# Editing a nanobody against a DUF952 protein from Arenimonas

The starting design was a 115-residue nanobody set against a DUF952 domain-containing protein from Arenimonas. All structures and binding effects here are computed estimates that would need experimental confirmation.

Target sequence: MSVQALPFGVYILAREADWARAHELGYWHTPALESEGFIHAASHEQVPGVYARHFADHVKVFVLKLDEAALVDYLQWDAHPVTGELYPHITAPIPLESVERVYEWPLEY

Starting nanobody: QVQLQESGGGLVQAGGSLRLSCAASGSIVSSAGATWYRQAPGKQREWVATMVKNGDTVYASSVEGRFTLSRDNAKNTVYLQMNSLKPEDTAVYYCNLMHRGRNYWGQGTQVTVSS

In silico complex, binder last:
Amino acid sequence: MSVQALPFGVYILAREADWARAHELGYWHTPALESEGFIHAASHEQVPGVYARHFADHVKVFVLKLDEAALVDYLQWDAHPVTGELYPHITAPIPLESVERVYEWPLEY
Amino acid sequence: QVQLQESGGGLVQAGGSLRLSCAASGSIVSSAGATWYRQAPGKQREWVATMVKNGDTVYASSVEGRFTLSRDNAKNTVYLQMNSLKPEDTAVYYCNLMHRGRNYWGQGTQVTVSS
Repeated sequence: MSVQALPFGVYILAREADWARAHELGYWHTPALESEGFIHAASHEQVPGVYARHFADHVKVFVLKLDEAALVDYLQWDAHPVTGELYPHITAPIPLESVERVYEWPLEY
Repeated sequence: QVQLQESGGGLVQAGGSLRLSCAASGSIVSSAGATWYRQAPGKQREWVATMVKNGDTVYASSVEGRFTLSRDNAKNTVYLQMNSLKPEDTAVYYCNLMHRGRNYWGQGTQVTVSS
């Protein structure tokens, strides 16, 4: 299965260094939580576009599937202010235990 | 109370292999996240590999293709198979299991790779 056909769900894209730092901290956190009030996430269909816009600098990227049931109190869907597209946002640091599946992107090779 | 015991470290020549074990005293391995870290003298602890609770594995670029993380639920043990070892892999290796919000750590096992 290619990463382009990800299972239904909510995902975080993570650079290797940021994933490693999350392990040192015990949770996933981004500056956006402090500055915007939430961590940016993506639906399974949105992952390729998010990768292309923000992660296509050729570094290894992990695509982390979240346990939505564990995060139900923190997950919200907000409209992008320019496009109106709904994106999932997480309003608290994400415990690493809440990552239920991991994929590498891009898989084409 | 869950306790972890790491084993399998030692001295090996470059190009050789070692298999590290992380044995838990409780039956938590089948549903825990497992992570290996390493710390070389004078350096900060470095993430090596993670198995998330559903069994998927992810590796640091420095070890991908050479190290393989696995588990044996019947033995309540996580393994790190290390192949094609390099002097740069010399470090104390630590196992961490995360289960239901609790972190369990071993005391570390020394791996020394000689040229």

Residues are numbered sequentially along each chain, not by an antibody scheme.

The nanobody's framework lay against a target helix, with Trp47 covering Glu16, Trp19, Ala20 and His23, as well as nearby Phe62. Binder residues Thr35, Tyr37 and Thr50 gathered around that same histidine. CDR2 ran alongside the target strand from Glu100 to Val102, while CDR3 reached the target's Leu96 and Glu97.

Each candidate was made from the template, meaning the best design up to that point, and compared with it.

## 1. Position 100

The first candidate put tyrosine in place of Arg100, a CDR3 residue whose backbone hydrogen-bonded to the target's Glu97. The predicted effect on binding was neutral, and the template stayed. Tyrosine kept the bond, which probably depended little on the side chain.

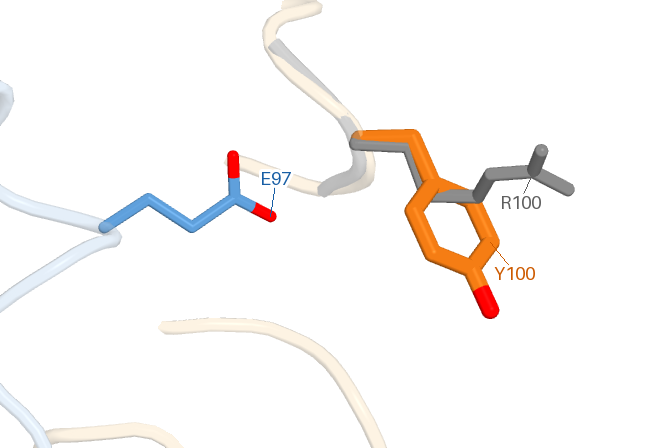
Tyrosine in place of Arg100 near Glu97, with the old side chain gray, the new one orange and target residues blue. In every panel, a dashed line is a polar contact in that particular model; the discussion ignores those that don't recur across predictions.

## 2. Positions 52 and 53

In CDR2, tryptophan went in place of Val52, which rested on the target's Val102, and histidine in place of Lys53, which formed a salt bridge with the target's Asp67. Relative to the template, predicted binding was far worse, and both edits were dropped. No reliable pose emerged. Tryptophan may have crowded the strand, or the lysine may have been missed.

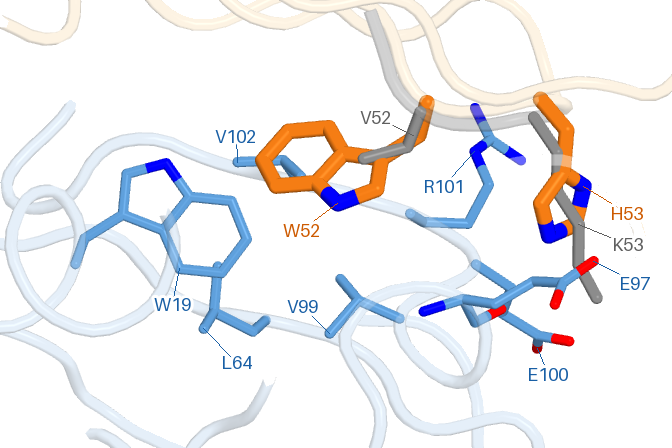
Tryptophan and histidine in place of Val52 and Lys53, laid onto the earlier pose near the target's Trp19, Glu97 and Val102.

## 3. Position 54

Aspartate went in place of CDR2's Asn54, which hydrogen-bonded to the backbone of target Glu100 and leaned on target Arg101. For this binder, the edit was predicted to hinder binding severely, and it was discarded. The complex could not be placed with confidence. Aspartate is nearly asparagine's shape, so its negative charge beside Glu100 was a likely culprit.

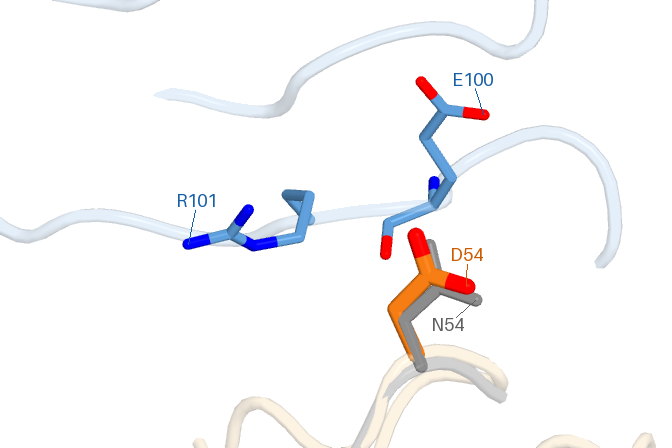
Aspartate in place of Asn54, with the target's Glu100 and Arg101.

## 4. Position 33

Next came isoleucine in place of Gly33, a CDR1 residue with no steady target contact. This candidate was predicted to bind more strongly and became the template. Isoleucine settled against the target's Leu96 and Glu97, probably filling space that glycine had left empty. The binder's Lys53 also traded its salt bridge with Asp67 for contact with Glu97.

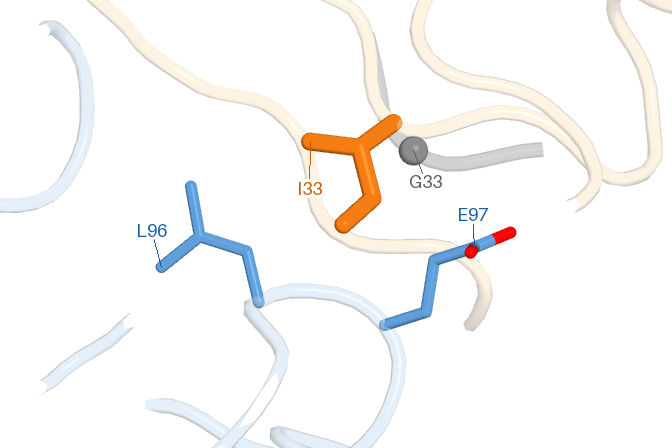
Isoleucine in place of Gly33, with the target's Leu96 and Glu97.

## 5. Position 58

Phenylalanine went in place of CDR2's Val58, which nestled among the target's Trp19, Phe62 and Val102. The computed effect was strongly unfavorable, so valine stayed. No dependable pose was found. An aromatic ring might seem suited to such hydrophobic neighbours, but there was probably no room for one.

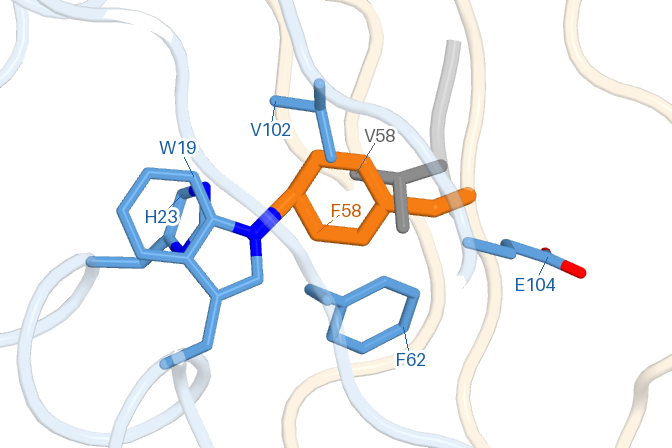
Phenylalanine in place of Val58, among the target's Trp19, Phe62 and Val102.

## 6. Position 99

This candidate had arginine in place of His99, a CDR3 residue that only grazed the target's Glu97. Its predicted binding matched the template's, and it was not kept. Arginine remained just as peripheral, apparently gaining nothing from the opposite charge, and the binder's Lys53 lost contact with that glutamate.

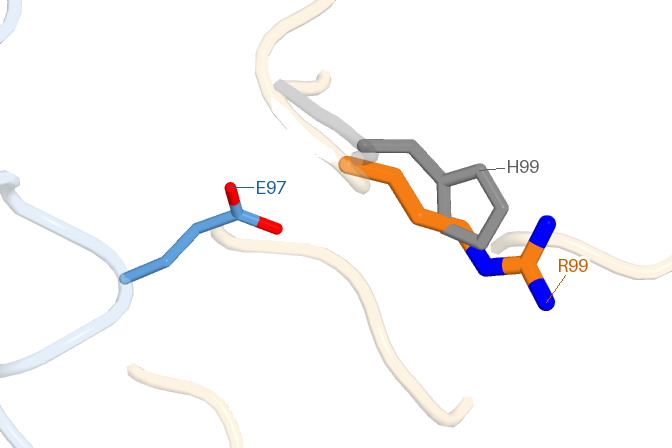
Arginine in place of His99, near the target's Glu97.

## 7. Position 58

Threonine went in place of Val58, again amid the target's Trp19, Phe62 and Val102. The edit was predicted to help binding and was carried forward. Threonine still lay against Phe62 and Val102 but now hydrogen-bonded to Trp19. It is almost valine's shape, with a hydroxyl for one methyl, so it probably satisfied the indole's polar group without needing extra room.

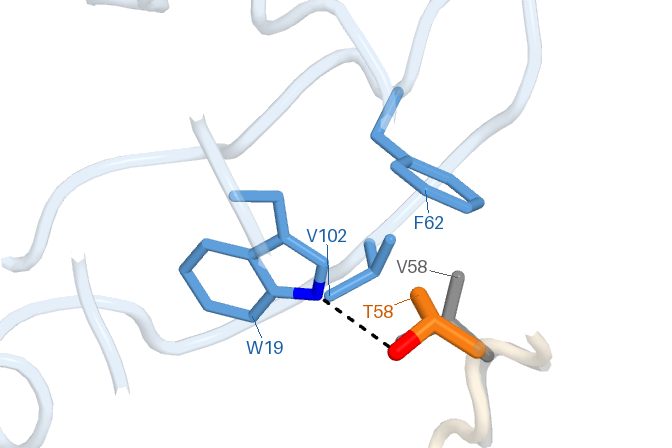
Threonine in place of Val58, with the target's Trp19, Phe62 and Val102.

## 8. Position 101

Aspartate went in place of CDR3's Gly101, whose backbone hydrogen-bonded to the target's Glu97. The candidate was expected to bind about as strongly as the template, which stood. The backbone bond survived, and the binder's Thr58 gained packing against target Trp19. The new carboxylate sat near Glu97, but solvent may have screened the repulsion.

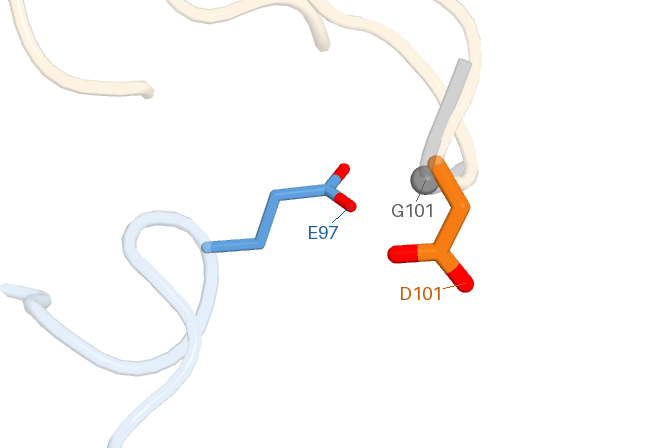
Aspartate in place of Gly101, beside the target's Glu97.

## 9. Position 50

Glutamine went in place of CDR2's Thr50, which both touched and hydrogen-bonded to the target's His23. The predicted effect was very unfavorable, and threonine was retained. Glutamine made the same contacts, but the binder's Thr35 lost His23 and its Trp47 lost Glu16. The longer side chain may have disturbed the seating against the helix.

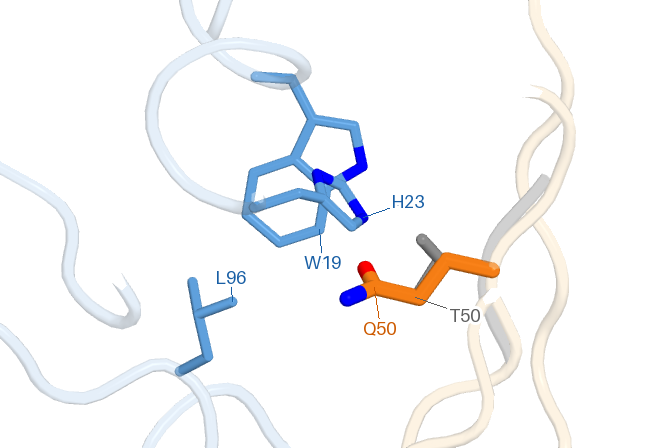
Glutamine in place of Thr50, with the target's Trp19, His23 and Leu96.

## 10. Position 53

Serine went in place of Lys53, which in this template only brushed the target's Glu97. Predicted binding fell far below the template's, and the edit was dropped. No trustworthy pose remained. So light a contact did not explain the loss, though the positive charge may have mattered near this acidic surface.

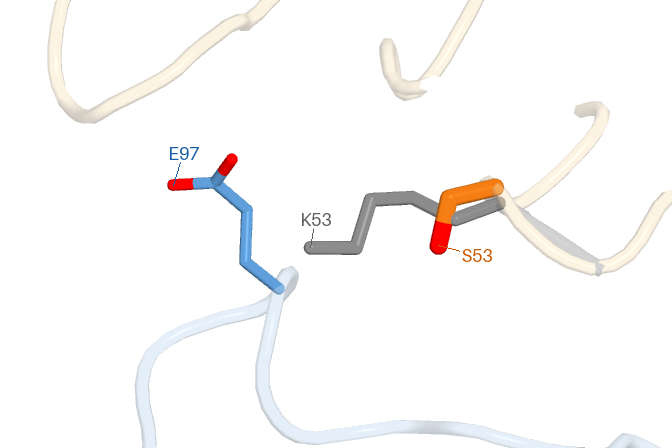
Serine in place of Lys53, laid onto the earlier pose near the target's Glu97.

## 11. Positions 52 and 54

This candidate had isoleucine in place of Val52, which touched target Val102, and glutamine in place of Asn54, which met target Arg101 and the backbone of Glu100. Together they were predicted to help binding, and both entered the template. Isoleucine spread across the target's Val99, Arg101 and Val102. Glutamine rested on Glu100 without the backbone bond, and the binder's Thr35 lost target His23. Broader packing may have outweighed those losses, but neither edit could be credited alone.

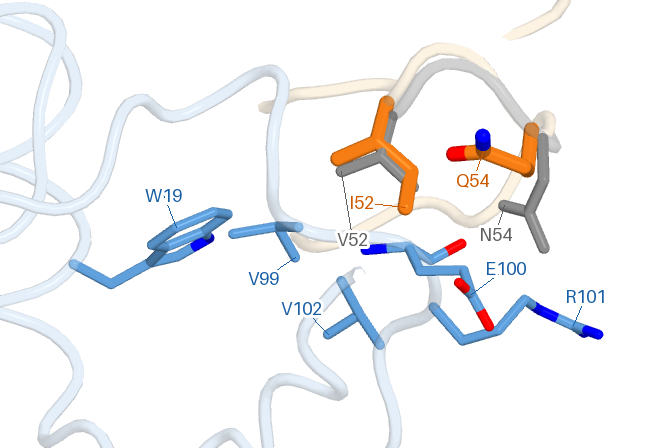
Isoleucine and glutamine in place of Val52 and Asn54, along the target's Val99 to Val102.

## 12. Positions 54 and 58

Phenylalanine went in place of Gln54, which lay on target Glu100, and asparagine in place of Thr58, which bonded to target Trp19 and touched Phe62 and Val102. The pair was predicted to bind more weakly and was set aside. Phenylalanine added contact with target Val99, and asparagine kept threonine's partners. The contacts offered no clear explanation.

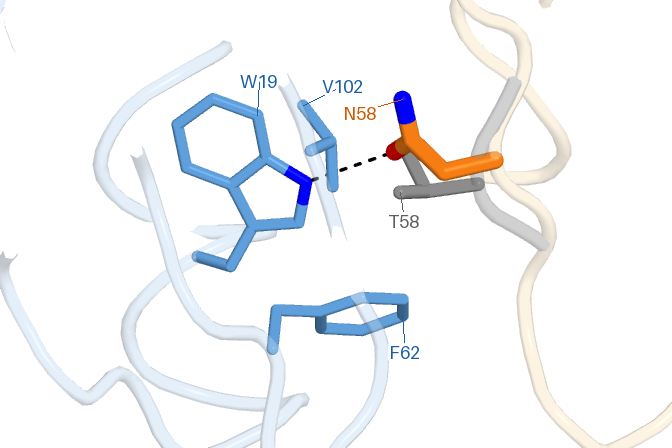
Asparagine in place of Thr58, with the target's Trp19, Phe62 and Val102.

## 13. Position 54

Tyrosine went in place of Gln54, the residue resting on target Glu100. The computed effect was neutral, so glutamine stayed. Tyrosine touched both Val99 and Glu100, while the binder's Tyr37, Ile52 and Asp56 gained packing against the target's Glu24, Trp19 and Val102, respectively. A ring therefore seemed tolerable here, casting suspicion on Asn58 in the previous candidate without proving it responsible.

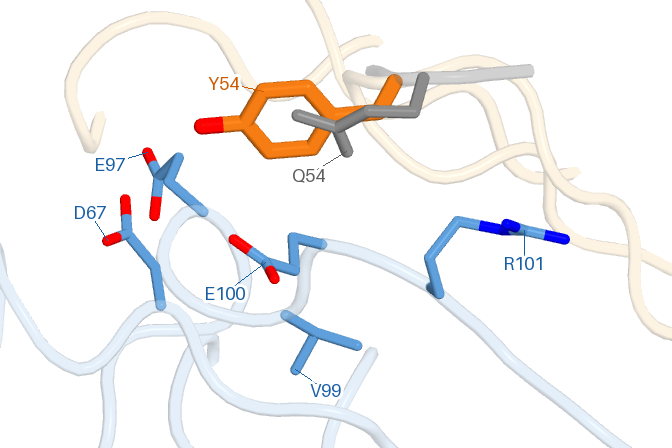
Tyrosine in place of Gln54, near the target's Val99, Glu100 and Arg101.

## 14. Positions 59 and 100

Leucine went in place of CDR2's Tyr59, by now only skimming the target's Lys60 and Phe62, and asparagine in place of Arg100, backbone-bonded to target Glu97. Predicted binding was about the same, and neither edit was adopted. Both residues behaved like their predecessors, suggesting these side chains contributed little. The binder's Asp56 and Thr58 gained packing against target Val102 and Trp19, respectively.

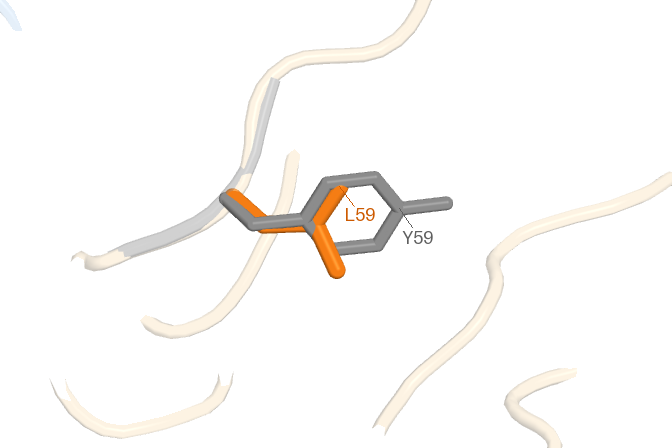
Leucine in place of Tyr59, with no target residue close enough to be drawn.

## 15. Position 56

Tryptophan went in place of CDR2's Asp56, which lay against target Arg101, formed a salt bridge with it and hydrogen-bonded to the backbone of Val102. The edit was predicted to be binding-neutral and was not kept. Tryptophan retained only the packing against Arg101, and the binder's Lys53 lost target Glu97. An indole against arginine may have compensated for the missing polar bonds.

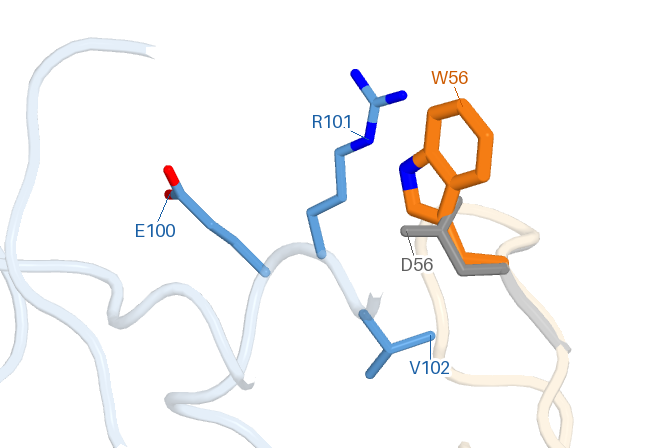
Tryptophan in place of Asp56, with the target's Glu100, Arg101 and Val102.

## 16. Position 58

Isoleucine went in place of Thr58, the hydrogen-bond partner of target Trp19 and neighbour of Phe62 and Val102. This candidate was expected to bind far more weakly, so threonine stayed. Isoleucine touched the same residues without the bond. The binder's Trp47 lost Phe62, although its Thr35 and Thr50 gained target His23 and Trp19, respectively. Extra bulk and the missing hydroxyl probably both counted.

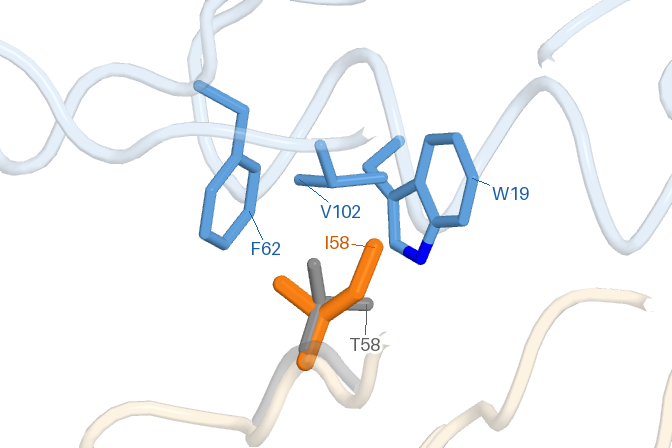
Isoleucine in place of Thr58, among the target's Trp19, Phe62 and Val102.

## 17. Positions 33 and 56

Glutamate went in place of Ile33, which covered target Leu96 and Glu97, and asparagine in place of Asp56, the partner of target Arg101 and Val102. The predicted effect was strongly unfavorable, and both were discarded. The pose shifted, with glutamate bonding to target His23 and the binder's Lys53 losing Glu97. Asparagine held Val102 but lost the salt bridge. Since tryptophan had managed without that bridge, an acid near Glu97 seemed the likelier cause, though it was not tested alone.

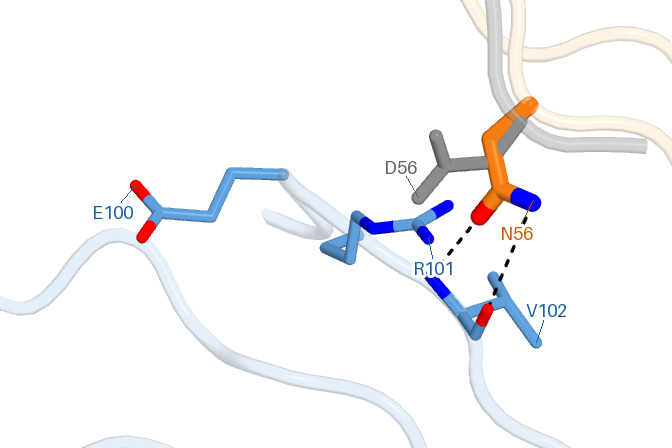
Asparagine in place of Asp56, with the target's Glu100, Arg101 and Val102.

## 18. Positions 33 and 52

Tyrosine went in place of Ile33, against target Leu96 and Glu97, and glutamine in place of Ile52, against target Val99, Arg101 and Val102. Predicted binding was far worse than the template's, and neither was kept. Tyrosine touched only Leu96, while glutamine kept Val102 and bonded to Val99's backbone. The binder's Lys53 traded packing for a salt bridge with Glu97, its Gln54 bonded to Arg101, and its Trp47 lost target Glu16. The new polar bonds apparently could not replace close aliphatic packing, though the edits' separate shares were unknown.

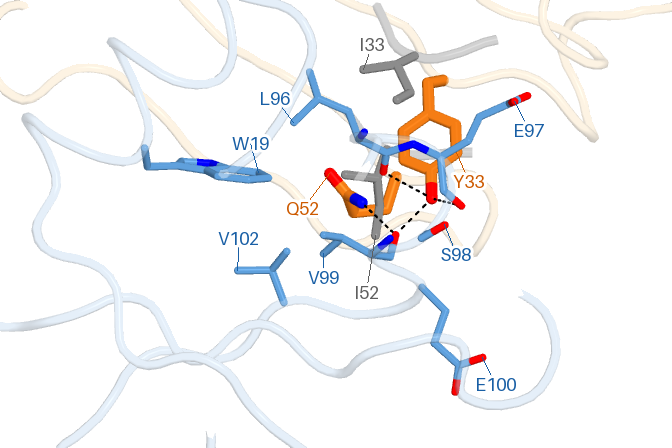
Tyrosine and glutamine in place of Ile33 and Ile52, near the target's Leu96, Glu97, Val99 and Val102.

## The final design

The best design was candidate 11, carrying isoleucine in place of Gly33 and Val52, glutamine in place of Asn54 and threonine in place of Val58. It was predicted to bind far better than the start, with a confidently modelled interface.

Final nanobody: QVQLQESGGGLVQAGGSLRLSCAASGSIVSSAIATWYRQAPGKQREWVATMIKQGDTTYASSVEGRFTLSRDNAKNTVYLQMNSLKPEDTAVYYCNLMHRGRNYWGQGTQVTVSS

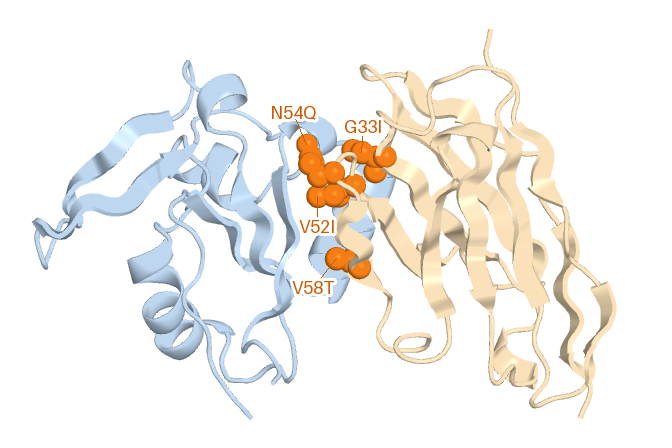
The final complex, with the target pale blue, the binder pale orange and the side chains that differ from the start as orange spheres.

## What the target wants from a binder

The predictions favored close fit from modest side chains. Binder position 58 did best with threonine, small enough for the target's Phe62 and Val102 and able to hydrogen-bond to Trp19. Position 50 preferred threonine to glutamine against target His23. Isoleucine suited position 33, over target Leu96 and Glu97, and, alongside Gln54, position 52 on the target strand. Lys53 was worth keeping despite its light contact.

The binder's Tyr37, Trp47 and Ser61 held the target helix, and its Arg45 and Glu64 formed salt bridges with target Glu24 and Lys60, but none was edited to test its importance.

Binder position 54 accepted glutamine or tyrosine, and position 56 aspartate or tryptophan. The edits at 59 and 99 to 101 changed little. The predictions argued against larger side chains at 50 and 58, an acid at 54 and serine at 53. From paired edits only, they also cautioned against glutamate or tyrosine at 33 and tryptophan or glutamine at 52.